# Reading a minibinder interface on an Lrp/AsnC family regulator

The surface this binder covers combines exposed isoleucines, a helical stretch rich in acidic side chains, and neighbouring loops that carry an arginine and a glutamine. It belongs to an Lrp/AsnC family transcriptional regulator from Alphaproteobacteria. All structures and binding changes here are computed predictions, not experimental observations.

Target: MRRLRYENGPLDRTDEQLLLALSENGRASIADLARRVGLSSPSVSERLKRLEEAGIVTGYAARIDAAALGCRIGAWLRIRPIAGKLKETAAILEAAPEIVSCDRITGDDCFLAKAQVPDIADLEPLIDKINQVASTNTSIIQSTIVAPRLPSF

Starting binder, 91 residues: MDVLEELKAAFPGSRIVKSKNGSNRLKLLEFDKDGKPFHVSVYFSPKNNLWLLGRDEEKKQVLDVQQVQNVKKEDVLKLAEDFIEKVIESR

This is the structural model for those sequences.
Amino acid sequence: MRRLRYENGPLDRTDEQLLLALSENGRASIADLARRVGLSSPSVSERLKRLEEAGIVTGYAARIDAAALGCRIGAWLRIRPIAGKLKETAAILEAAPEIVSCDRITGDDCFLAKAQVPDIADLEPLIDKINQVASTNTSIIQSTIVAPRLPSF
Amino acid sequence: MDVLEELKAAFPGSRIVKSKNGSNRLKLLEFDKDGKPFHVSVYFSPKNNLWLLGRDEEKKQVLDVQQVQNVKKEDVLKLAEDFIEKVIESR
């Protein structure tokens, strides 16, 4: 393992503090970050540019509450394509705006998808479309215990 | 009287709500033994499938869900009443 993904070596403690601060507030100013880590603003700016260029910071986006937009019902779908229908199943999932994330998982060529819809009546048409090419198991989300977050590093 | 009109008559204060896909469902407000409110959605699909969902809107939490296939129209009210009682008793 002679080649690392990035040429600047491992993250130092300041880099880790900056990443944590950004994960908590992606709109933190350079000045605020500099105060937090005890560095000058130019030094922080240079570090952030390096982290972005290295692909460690992959982008910036707002966190948006789907329930506030009226999509109050979440569901997990485990999807098992019919033999020979894997690509067709993936295409249906990619095209469906109700699907907010989907991973292909190990095992019997399954997909694990998350849907967000306004009400329960919106789920049946989605399930029916998928069931043309796959079997499905649907679980309604009662509540979210852990929201997506940065893991320990 | 169609299923939704029968349900609306049976549940004072309920209302018919139109989903984005154009289908209608009944939304009603119930109270648990402590007087805390929860909403129940009743959707009877064109395929005669019945979806029942209880939700605490304050906590943004689904309390229970039930899906029953191939339901006769005359059974919908009883199934909805049974589901509501079950949610109340479980709280």

The binder presents a beta sheet to the target. Its Trp51 and Leu53 rest on target Ile120, its Val62 pairs backbone to backbone with target Gln142, and polar side chains reach the target's Asp119, Glu124 and Asp128. Each candidate is compared with the parent sequence, meaning the best design so far.

## Candidate 1: Leu53 to Phe

Leu53 to Phe in the binder is expected to lower affinity for the target. Leucine, on the fourth strand, packs against target Ile73 and Ile120, whereas phenylalanine yields no reliable binding pose. A rigid ring may simply fit this space poorly. Leu53 stays.

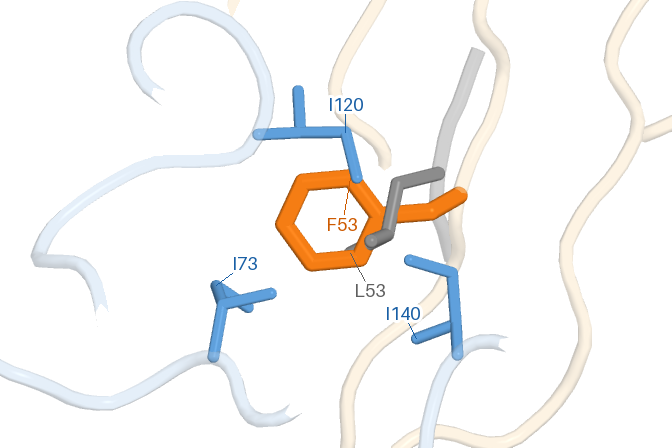
Binder Leu53 to Phe near target Ile73, Ile120 and Ile140, with the old side chain gray, the new one orange and target residues blue. These views use one predicted model apiece and draw its polar contacts as dashes; the text follows the consensus of the predictions, so the two can differ.

## Candidate 2: Val40 to Ile

Predicted affinity for the Val40 to Ile variant stays about the same. Neither side chain at this third-strand position keeps contact with the target. Binder Trp51 loses its hydrogen bond to target Glu124, apparently at little cost. The parent sequence is kept.

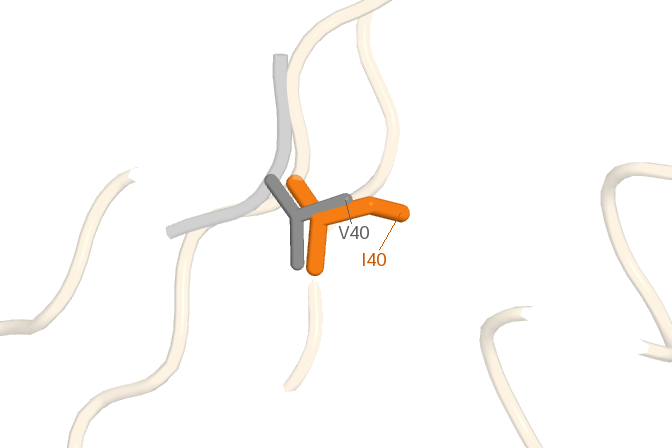
Binder Val40 to Ile, with no target residue near enough to draw.

## Candidate 3: Leu53 to Asp, Arg55 to Ala

The variant with Leu53 to Asp and Arg55 to Ala performs far worse than the parent sequence in the prediction. No dependable pose emerges. Aspartate puts a charge where leucine met the target's isoleucines, and alanine removes the side chain that lay against target Arg72 and hydrogen bonded to its backbone. Burying a charge is a plausible culprit, but the effects cannot be separated. Both mutations are dropped.

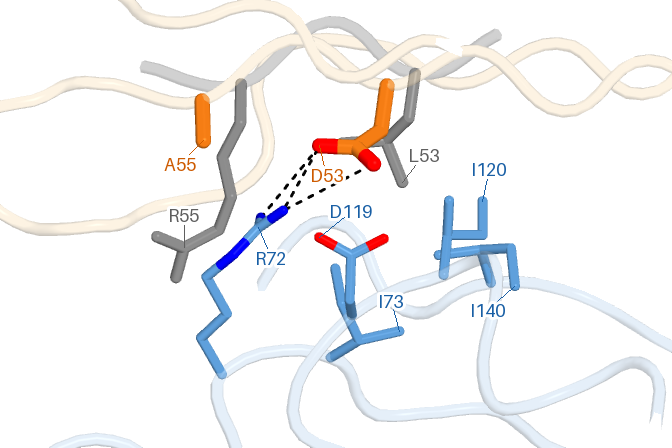
Binder Leu53 to Asp and Arg55 to Ala near target Arg72, Ile73, Asp119, Ile120 and Ile140.

## Candidate 4: Glu81 to Lys

Checked in silico, Glu81 to Lys looks like a wash. The position lies on the binder's second helix, without steady target contact before or after. Some contacts shift elsewhere, including loss of the salt bridge from binder Arg25 to target Asp119, with no clear net effect. Glu81 is retained.

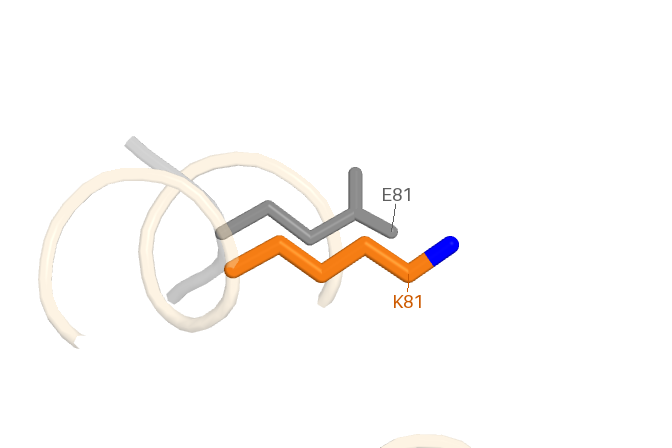
Binder Glu81 to Lys, too far from the target for any of its residues to appear.

## Candidate 5: Leu53 to Phe, Lys60 to Arg

With Leu53 to Phe and Lys60 to Arg, predicted affinity comes out behind the parent sequence. Binder Lys60, on the fifth strand, only grazes target Asp65 and Gln142 beforehand, and afterwards the complex has no trustworthy pose. Phe53 alone behaves the same way, so all we learn about arginine is that it offers no rescue. Neither is kept.

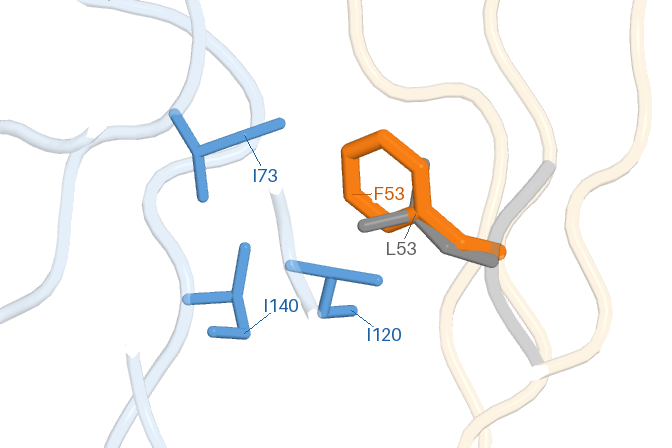
Binder Leu53 to Phe beside target Ile73, Ile120 and Ile140.

## Candidate 6: Lys47 to Arg

The short version for Lys47 to Arg: likely no change in binding. Either residue in this binder loop forms a salt bridge with target Asp128. Arginine adds some packing against it, but the shared positive charge seems to be what counts. Lys47 remains.

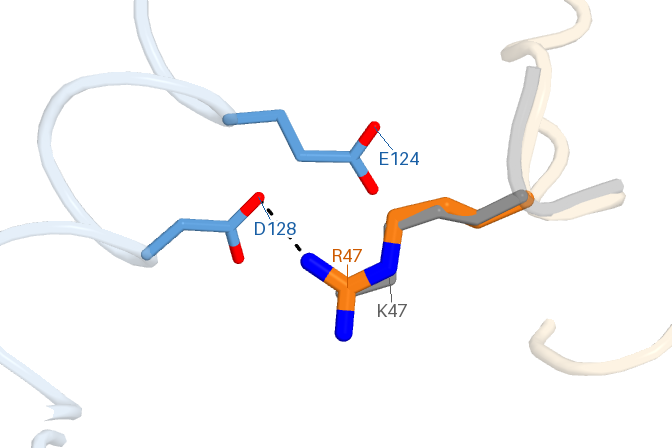
Binder Lys47 to Arg near target Glu124 and Asp128.

## Candidate 7: Ser19 to Ala, Arg25 to Phe

Together, Ser19 to Ala and Arg25 to Phe are expected to raise affinity. On the binder's first two strands, serine gives up a hydrogen bond and arginine a salt bridge, both to target Asp119. Ala19 only brushes the target, while Phe25 still packs against that aspartate. Binder Asn21 also gains a backbone hydrogen bond to target Asp122.

Why would losing a salt bridge help? Arg25 also sat near target Arg72, so relief of repulsion may outweigh the loss, though neither mutation is tested alone. The pair enters the parent sequence.

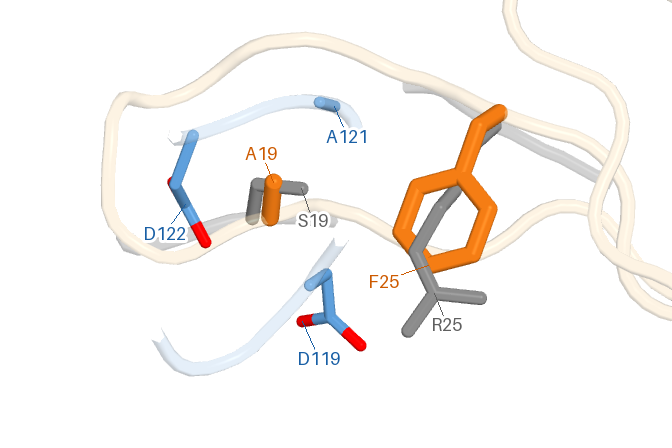
Binder Arg25 to Phe and Ser19 to Ala near target Asp119, Ala121 and Asp122.

## Candidate 8: Asn21 to Arg, Val65 to Ser

Predicted affinity goes down with Asn21 to Arg and Val65 to Ser. From its loop, binder Asn21 hydrogen bonds with target Ala121 and Asp122; arginine holds no steady contact. Ser65 still touches target Ile140 but offers less nonpolar surface than valine. Binder Lys20 and Phe25 also lose their packing. Either mutation could be responsible, and both are discarded.

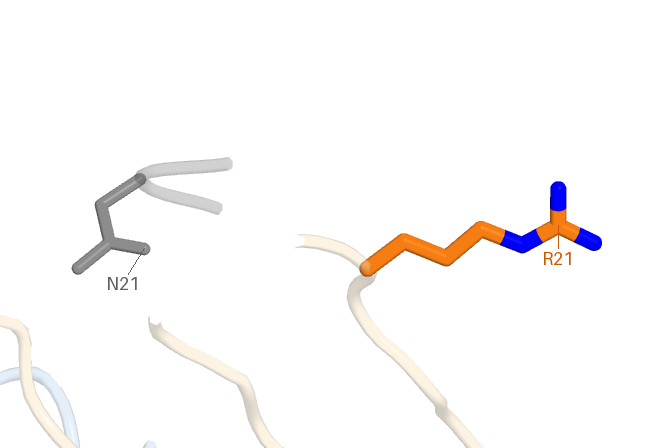
Binder Asn21 to Arg, with the old binder laid onto the new pose and no target residue close enough to draw.

## Candidate 9: Ser23 to Ile, Lys60 to Leu

In the model, Ser23 to Ile with Lys60 to Leu performs far worse than the parent sequence. Ile23, on the second strand, packs against target Ala121, which serine only skimmed. However, binder Lys60 forms a salt bridge with target Asp65 in the current parent, and leucine loses touch with the target. That lost charge pair is a reasonable suspect, although this candidate cannot prove it. The parent sequence stands.

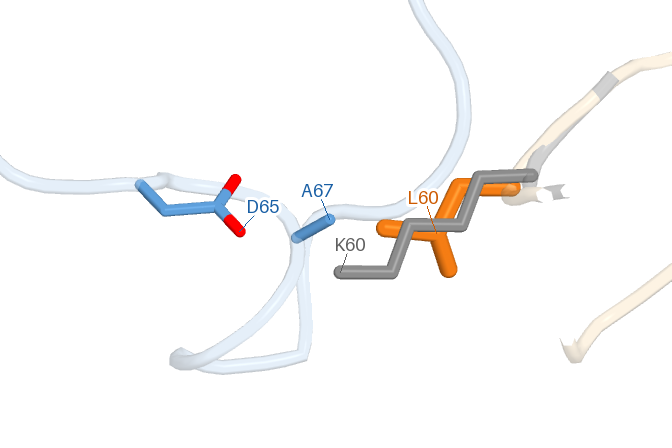
Binder Lys60 to Leu near target Asp65 and Ala67.

## Candidate 10: Ser41 to Gln

Run through the model, Ser41 to Gln looks like an upgrade. Serine, on the third strand, hardly reaches target Ile120. Glutamine packs against target Asp119 and Ile120 and hydrogen bonds to both, the latter through the target's backbone. Its length and neutral amide appear well suited to bridging this gap. Gln41 is carried forward.

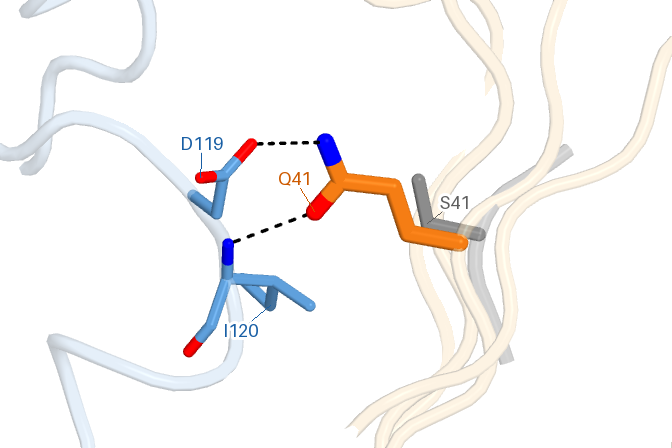
Binder Ser41 to Gln beside target Asp119 and Ile120.

## Candidate 11: Ser23 to Val

The computed affinity of the Ser23 to Val variant comes out even with the parent sequence. Serine has no steady contact here, and valine just grazes target Ala121. Tolerance of a branched side chain adds suspicion to Lys60 to Leu in candidate 9, though isoleucine is larger than valine. Ser23 stays.

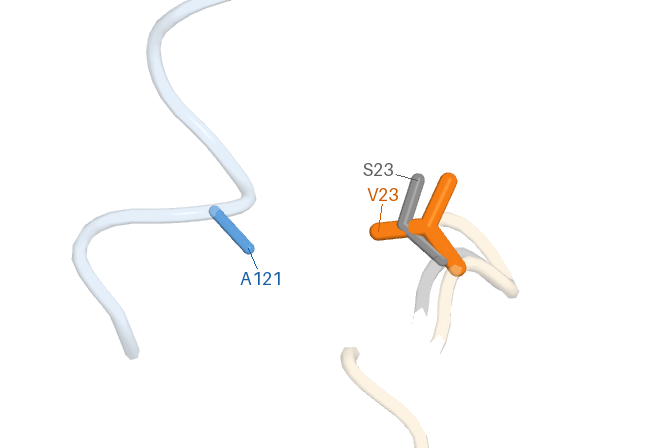
Binder Ser23 to Val near target Ala121.

## Candidate 12: Gln41 to Gly

The short version for Gln41 to Gly: likely much worse binding. The hydrogen bonds and packing that glutamine made with target Asp119 and Ile120 all disappear, and a salt bridge gained between binder Glu57 and target Arg72 does not compensate. Glycine may also loosen the strand. Gln41 is kept.

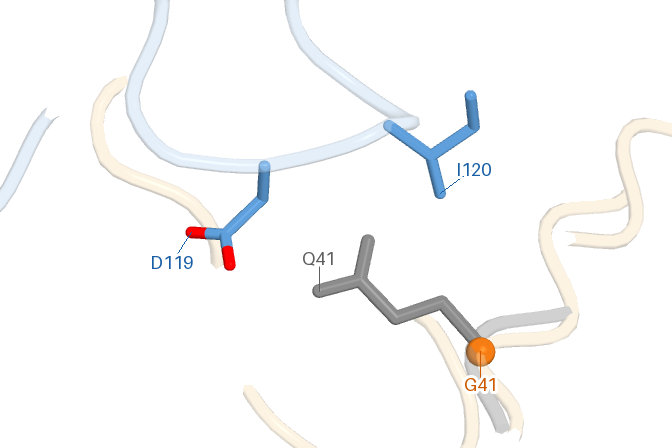
Binder Gln41 to Gly beside target Asp119 and Ile120.

## Candidate 13: Ala19 to Glu, Arg55 to Ser

Ala19 to Glu combined with Arg55 to Ser is expected to lower affinity. Glutamate brings negative charge close to target Asp119 and Asp122, and the adjoining binder residues Lys20 and Asn21 lose contacts. Serine ends the repulsion between binder Arg55 and target Arg72 but sacrifices their packing too. Both changes could contribute, and neither is adopted.

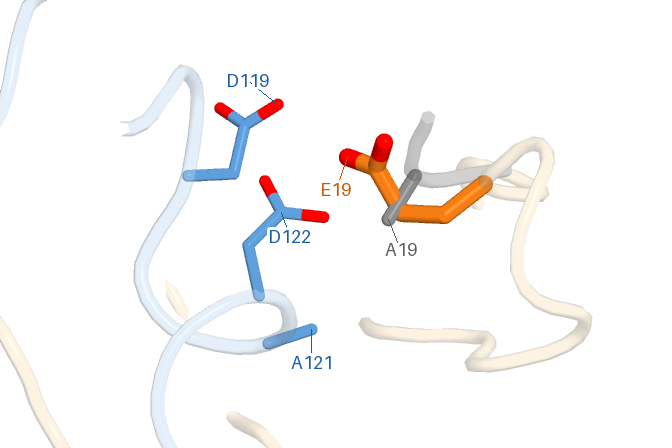
Binder Ala19 to Glu near target Asp119, Ala121 and Asp122.

## Candidate 14: Lys20 to Arg, Arg55 to Tyr

Predicted affinity for the Lys20 to Arg, Arg55 to Tyr variant goes up. In the binder loop, Arg20 repeats lysine's packing on target Pro118 and its backbone hydrogen bond to target Asp122. Tyr55 keeps the packing on target Arg72, removes the like-charge pairing and also reaches target Ile73. The contacts point toward tyrosine, but the result belongs to the pair. Both join the parent sequence.

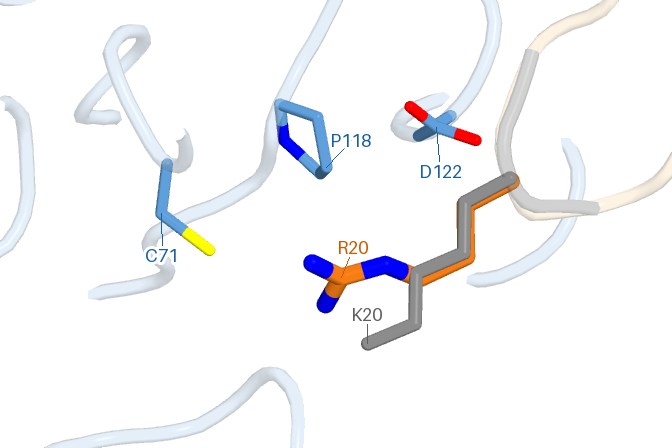
Binder Lys20 to Arg near target Cys71, Pro118 and Asp122.

## Candidate 15: His39 to Tyr, Trp51 to Phe

The variant with His39 to Tyr and Trp51 to Phe is predicted to perform worse than the parent sequence. On the third strand, tyrosine loses histidine's faint contact with target Arg72. On the fourth, phenylalanine still meets target Ile120 but trades target Ile127 for Glu124. The smaller ring may cover the hydrophobic patch less well, though its effect is not isolated. Neither mutation is kept.

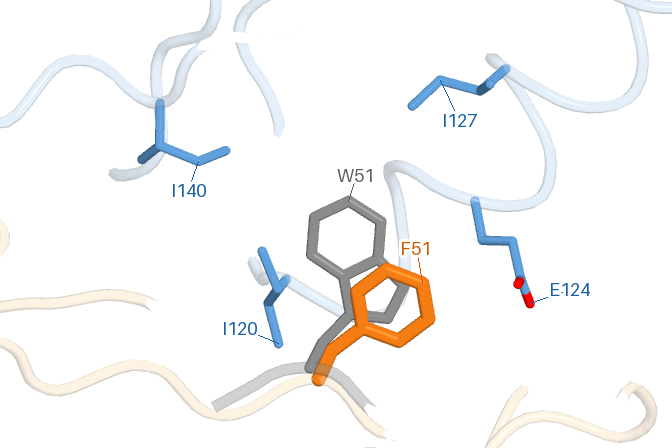
Binder Trp51 to Phe among target Ile120, Glu124, Ile127 and Ile140.

## The resulting design

Candidate 14 is the best overall, carrying Ser19 to Ala, Lys20 to Arg, Arg25 to Phe, Ser41 to Gln and Arg55 to Tyr. It is predicted to bind far better than the starting design, with a confidently modelled interface.

Final binder: MDVLEELKAAFPGSRIVKARNGSNFLKLLEFDKDGKPFHVQVYFSPKNNLWLLGYDEEKKQVLDVQQVQNVKKEDVLKLAEDFIEKVIESR

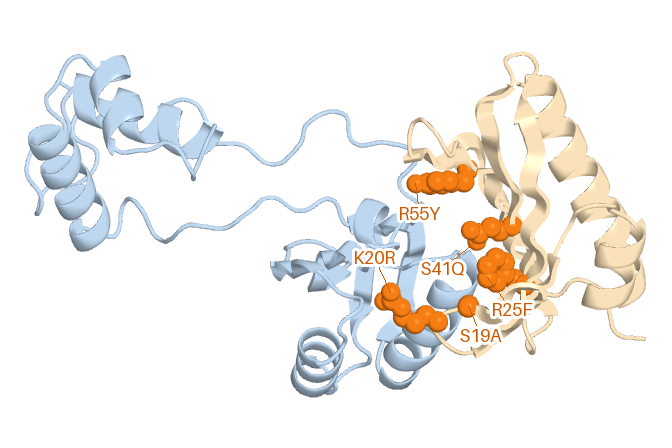
The whole final complex, with the target pale blue, the binder pale orange and side chains that differ from the start as orange spheres.

## What this target wants

The predictions favor a hydrophobic centre, with binder Leu53 and Trp51 covering target Ile73, Ile120 and Ile127. Beside it, binder Val62 and Val65 rest on target Ile140, and the fifth strand's backbone bonds to target Gln142. The clearest single gain comes from glutamine at binder position 41, which reaches target Asp119 and Ile120.

Near target Arg72, the favored designs replace binder arginines 25 and 55 with neutral aromatics. Around the rim, they keep binder Asn21 against target Ala121 and Asp122, binder Ser45 and Asn49 bonded to target Glu124, and positive charges at binder positions 47 and 60 facing target Asp128 and Asp65.

Avoid phenylalanine at binder position 53 and glycine at 41. On the weaker evidence of paired mutations, also be wary of acids at 19 or 53, arginine at 21, small side chains at 55, a smaller ring at 51 and losing the charge at 60.